Interviewer: A histidine on a strand of the target, a BACON domain-containing protein, lies against a helix of this 64-residue minibinder.

The target sequence is: MKTLTKGLLSLLCMAAMTACSEDDPAPGPDSMHLYTTESTVDATEGQIGVTIITNRSWTAEPQADWVKATPASGTEKGIHEVVLSYEANPDNTPRSCKVLFSGGSYTVTYTLNQKAN

The starting binder is: SNEEDEKLIEEIVDLAREMLKNGESKEEVISRMLKMIWNNPEFDHAAIRRAIIRVIDTVKAYKS

Modelled complex:
């Protein structure tokens, strides 16, 4: 660790020492973040990866039946890729599916837009 | 403040670069930086996301 980080960590550690924020299994506040929050794909069936960052056990819940998430949950903190498999859009109208990503009590929404056929 | 958050994020990113120069693996660097970001009481959720993205982008770009 370099001097700059030591200074920053020292300030955080002083606050953390009084609160013991480094404890297992949840050393900080609930955390679920998406690297990309929205994407648009072609009408053909396919797959797209969603990078999530979380410090909790987590879930991914597509809100439409034409999208499936793999994996749909996990117990490990860190960076994960969730693959969204989507069906072909049979209609001449674009459509969207929201996917709820939860880490602990915190939920963020990813939007998958699909072009018209 | 937003300016204070951005300064802290820059310091975190600078540390990530130094760790990479010192030969630490990309995985170790990201893991340590995420821990630092998550434990910062000054960051709200939006600042945490900005910091995480900056770290991920910095680490992915490293290897000139």

How do they meet?

Designer: Every structure and binding outcome here is computed, not measured. On binder helix 3, His45, Ile48, Arg49 and Ile52 surround that histidine, target His33, while binder Ile53, Ile56 and Asp57 meet target Tyr35. On helix 2, binder Leu34 rests against target Ile53 and Ile79, and binder Trp38 hydrogen-bonds to target Ser31.

Interviewer: Briefly, what does L34V/R49Y do to binding?

Designer: It impairs predicted binding. Binder Leu34 covers the target isoleucines, and binder Arg49 lies against target His33 while hydrogen-bonding to the backbone of target Leu34 and Tyr35. The mutant cannot be placed reliably, so either edit could be responsible. The starting design stays.

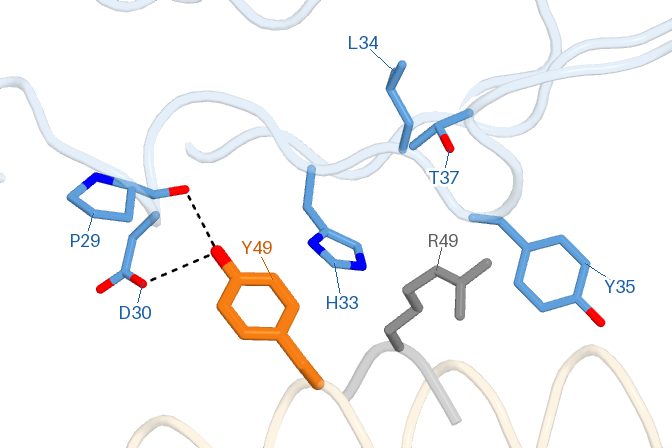
R49Y near target His33, Leu34 and Tyr35, with the old side chain gray, the new one orange and target residues blue. Here and below, any dashes link polar atoms that lie close in one sampled model; a bond that most other predictions lack is treated as absent in the text.

Interviewer: Can I53T/I56V be regarded as beneficial?

Designer: No, it is predicted to be detrimental. Both binder isoleucines touch target Tyr35, and binder Ile56 also reaches target Ile53 and Ile79. Smaller side chains probably bury less of this hydrophobic surface, though the new arrangement is uncertain.

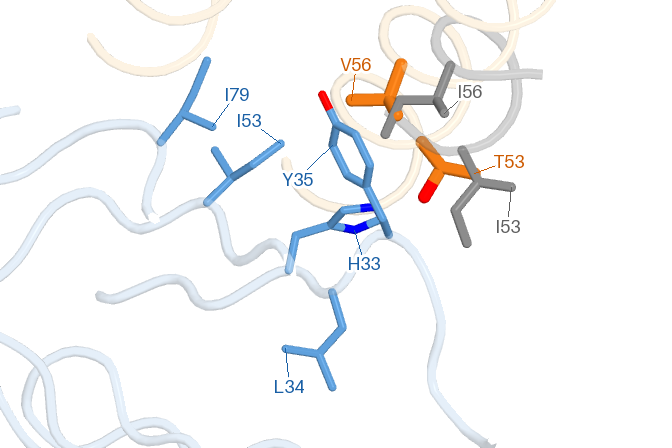
I53T/I56V beside target Tyr35, Ile53 and Ile79.

Interviewer: If I30L/K35D were built, would it beat the starting design?

Designer: Most likely, yes, by a large predicted margin. On helix 2, binder Ile30 only grazes target Ile79, whereas leucine settles against it. Binder Lys35 has no lasting partner, whereas aspartate forms a salt bridge with target Lys77. The binder also shifts position. Closer packing and complementary charge may both help, and both edits carry forward.

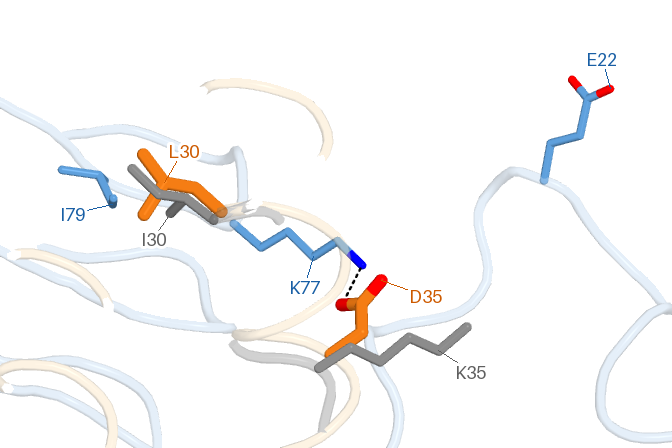
I30L/K35D beside target Lys77 and Ile79.

Interviewer: How should R49L/I53E rank against the best design so far?

Designer: Far below it in predicted binding. Leucine cannot supply binder Arg49's side-chain hydrogen bonds to the target backbone, and glutamate puts a charge where binder Ile53 meets target Tyr35. Either could be costly, but no dependable model shows where they end up.

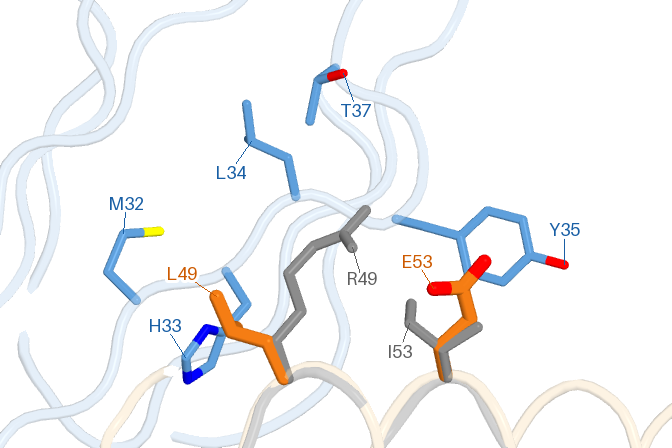
R49L/I53E laid onto the earlier pose, near target His33, Leu34 and Tyr35.

Interviewer: Does H45N/R49T hold the target as well as before?

Designer: No, it is expected to hold far less well. Binder His45 hydrogen-bonds to the backbone of target Met32 and touches target His33 and Tyr106; asparagine engages only Tyr106. Threonine hydrogen-bonds to target His33 but lacks binder Arg49's backbone bonds. The new side-chain bonds apparently cannot make up for the losses.

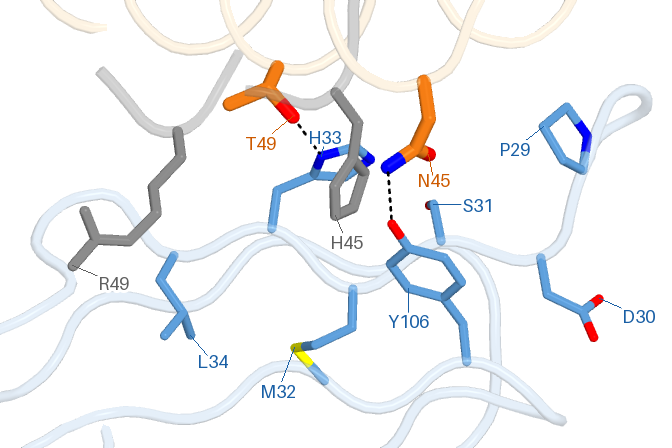
H45N/R49T beside target Met32, His33, Leu34 and Tyr106.

Interviewer: Is L34V/K60W likely to harm binding?

Designer: Yes, the predicted harm is large. Valine is shorter than binder Leu34 and may fail to reach target Ile53 and Ile79. Tryptophan adds bulk where binder Lys60, on helix 3, just brushes target Tyr35. The mutant's placement is unresolved, and the two effects cannot be separated.

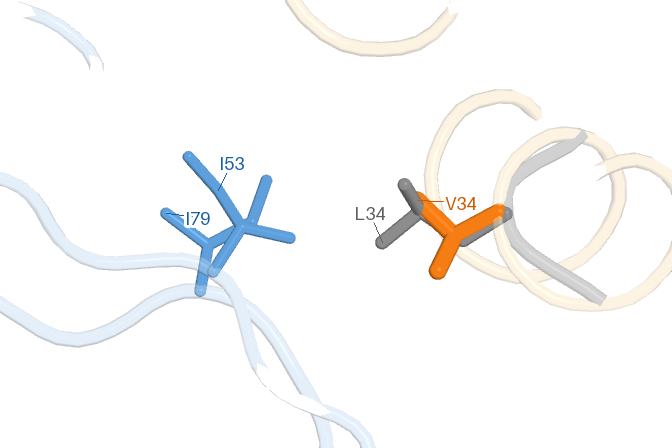
L34V laid onto the earlier pose, beside target Ile53 and Ile79.

Interviewer: In short, how does L34S/R49H affect binding?

Designer: It greatly impairs modelled binding. Serine gives up binder Leu34's packing on the target isoleucines, only skimming Ile79. Histidine touches and hydrogen-bonds to target His33, but binder Arg49's backbone bonds are gone. The binder moves, and its Trp38 stops packing against target Ser31. Lost reach at both positions is a plausible cause.

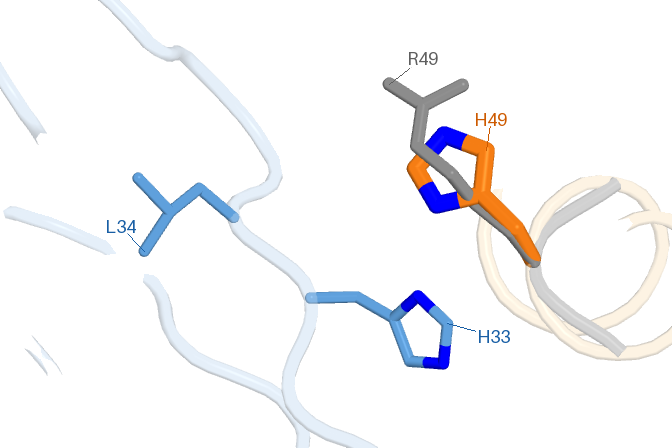
R49H near target His33 and Leu34, with the old binder laid onto the new pose.

Interviewer: Can L34A/D35A count as helpful?

Designer: No, it is computed to be highly detrimental. No trustworthy complex emerges, but alanine offers target Ile53 and Ile79 much less surface than binder Leu34 does, and it cannot keep binder Asp35's salt bridge with target Lys77.

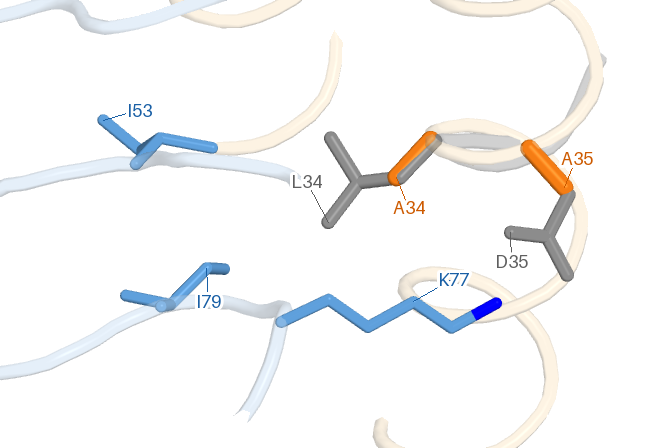
L34A/D35A laid onto the earlier pose, near target Ile53, Lys77 and Ile79.

Interviewer: Would a W38H/H45F mutant beat the best design so far?

Designer: Probably not; it is predicted to fall far short. Binder Trp38 spans target Ser31, Ile53, Thr54 and Asn55, a lot for histidine's smaller ring to cover. Phenylalanine cannot make binder His45's hydrogen bond to target Met32. These are inferences, since the mutant has no clear docking position.

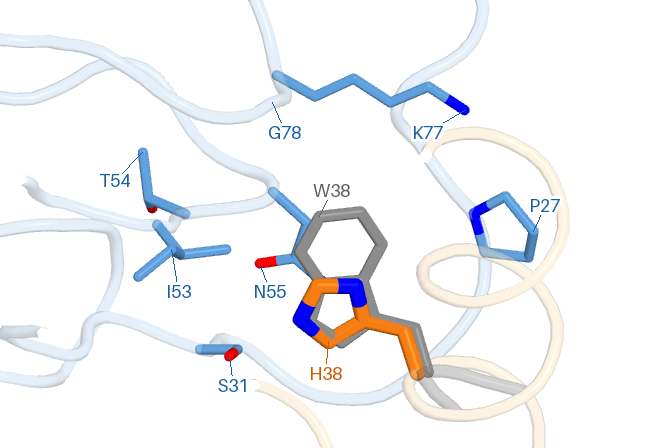
W38H laid onto the earlier pose, near target Ser31, Ile53, Thr54 and Asn55.

Interviewer: Where does I52L/K60N rank?

Designer: Below the best design so far in computed binding. Binder Ile52 touches target Ile53, and leucine adds target His33, while asparagine drops binder Lys60's faint contact with target Tyr35. The binder shifts and its Ile56 loses that tyrosine, which may outweigh the gain.

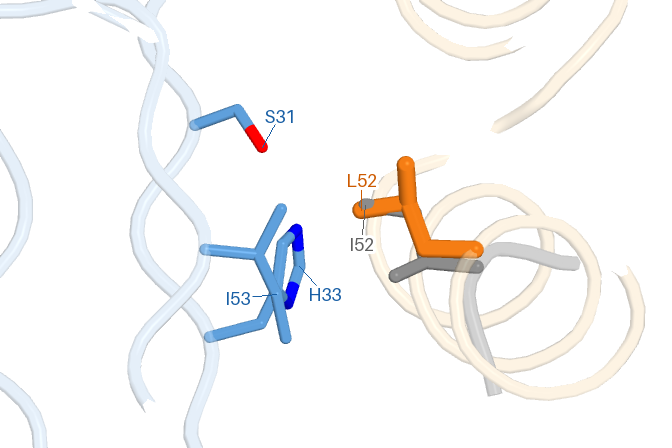
I52L beside target Ser31, His33 and Ile53.

Interviewer: Does I48A/I56F keep as good a hold?

Designer: No, its predicted hold is much weaker. Binder Ile48 rests on target His33, which alanine hardly reaches. Phenylalanine keeps binder Ile56's contacts with target Tyr35 and Ile79 but loses target Ile53. A larger side chain need not cover the same surface, and both losses may matter.

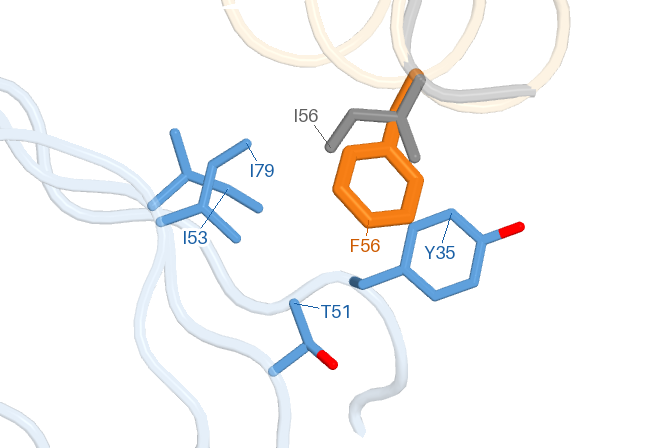
I56F beside target Tyr35, Ile53 and Ile79.

Interviewer: Is I52L/K60I likely to hurt?

Designer: Yes, weaker binding is expected. Binder Leu52 again adds target His33 to its contact with target Ile53, the binder again moves, and its Ile60 finds no stable partner. The repeat suggests that branching at position 52 matters, although both mutants also remove binder Lys60 and its glancing contact with target Tyr35.

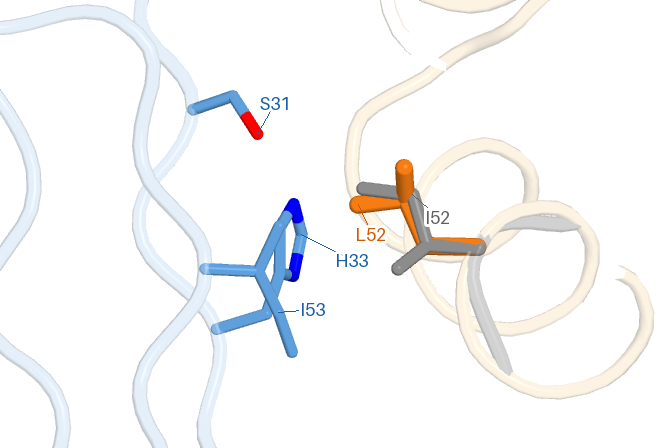
I52L near target His33 and Ile53, with the old binder laid onto the new pose.

Interviewer: Briefly, L34M/R49K and binding?

Designer: The edits impair it in the prediction. Methionine only brushes the target isoleucines that binder Leu34 covers. Lysine still touches target His33 but lacks binder Arg49's backbone bonds. Packing on target Ser31 passes from binder Trp38 to binder His45 and Ile48. Preserving hydrophobicity and charge seems insufficient without the original shapes.

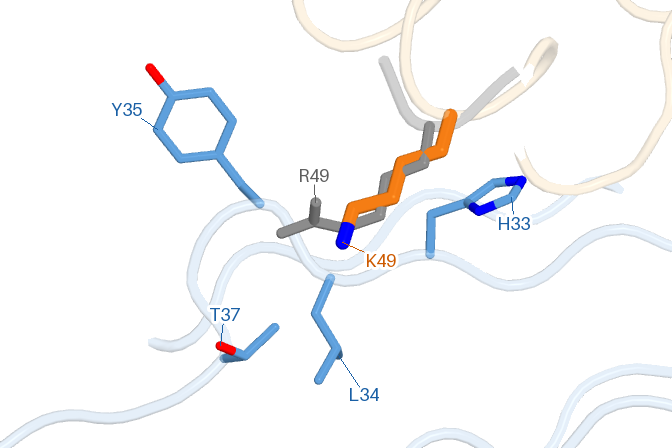
R49K beside target His33, Leu34 and Tyr35.

Interviewer: Can H45Y/I52W be considered beneficial?

Designer: No, it is predicted to be very detrimental. Binder His45 fits among target Met32, His33 and Tyr106, and binder Ile52 against target Ile53. Larger rings might crowd these spots, but the mutant's position is too uncertain to tell.

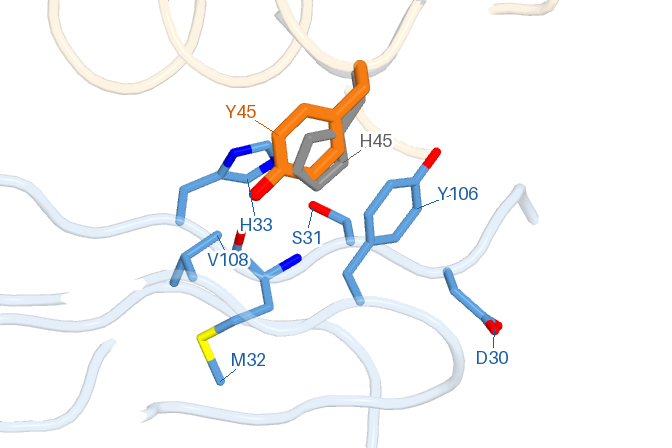
H45Y laid onto the earlier pose, near target Met32, His33 and Tyr106.

Interviewer: If built, would I48E/S64Q beat the best design so far?

Designer: Most likely, yes; predicted binding improves. Binder Ile48 simply leans on target His33, whereas glutamate hydrogen-bonds to target Ser31 and His33. Binder Trp38 meanwhile loses contact with target Ile53. Binder position 64, at the chain's end, has no lasting contact before or after. The carboxylate's fit to polar neighbours is therefore the likelier cause, though it is not tested alone. Both edits carry forward.

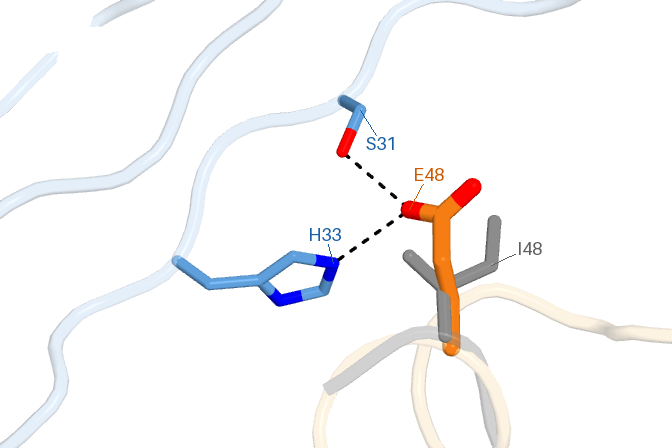
I48E near target Ser31 and His33, with the old binder laid onto the new pose.

Interviewer: How does S31L/I52Y rank against that design?

Designer: Far below it in modelled binding. Binder position 31, on helix 2, makes no consistent contact either way. Tyrosine keeps binder Ile52's contact with target Ile53, adds target His33 and hydrogen-bonds to target Ser31, which loses its bond to binder Trp38. Yet binder Leu34 gains target Gly78, and binder His45 gains hydrogen bonds to target His33. The contacts alone do not explain so large a drop.

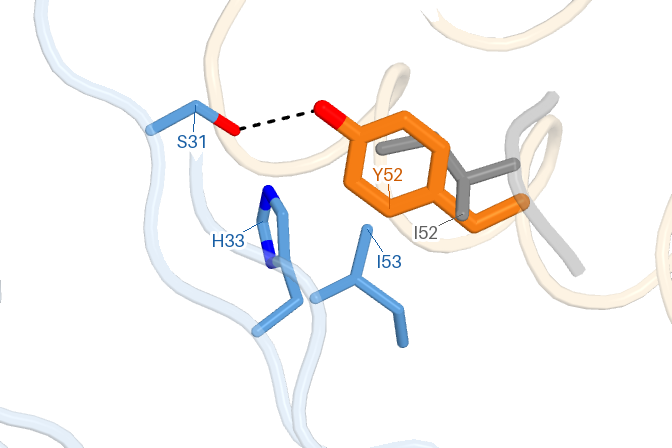
I52Y beside target Ser31, His33 and Ile53.

Interviewer: Which design is best overall?

Designer: The one carrying I30L/K35D/I48E/S64Q. It is predicted to bind far better than the start, with a confidently modelled interface.

Its sequence is: SNEEDEKLIEEIVDLAREMLKNGESKEEVLSRMLDMIWNNPEFDHAAERRAIIRVIDTVKAYKQ

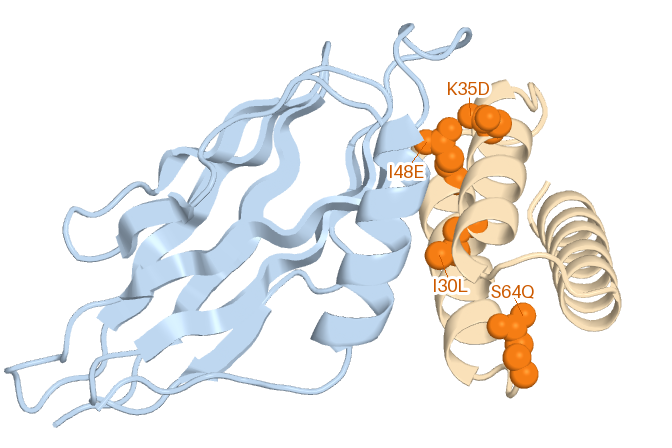
The whole final complex, with the target pale blue, the binder pale orange and the I30L/K35D/I48E/S64Q side chains as orange spheres.

Interviewer: What does this target want from a binder?

Designer: The predictions favor aliphatic side chains over the patch formed by target Tyr35, Ile53 and Ile79: leucines at binder positions 30 and 34, and isoleucines at 52, 53 and 56.

Around that patch, they favor specific polar partners. Binder His45 and Arg49 touch target His33 while bonding to the neighbouring strand backbone. Binder Glu48 pairs with target Ser31 and His33, binder Asp35 with target Lys77, and binder Asp57 with target Tyr35. Binder Trp38 supplies a broad ring and a hydrogen bond to target Ser31.

Because the edits come in pairs, each single preference is an inference. Still, the predictions argue against shrinking or reshaping the side chains at binder positions 34, 52, 53 and 56, putting large rings at 45 or 52, and giving up the hydrogen bonds to the target's backbone.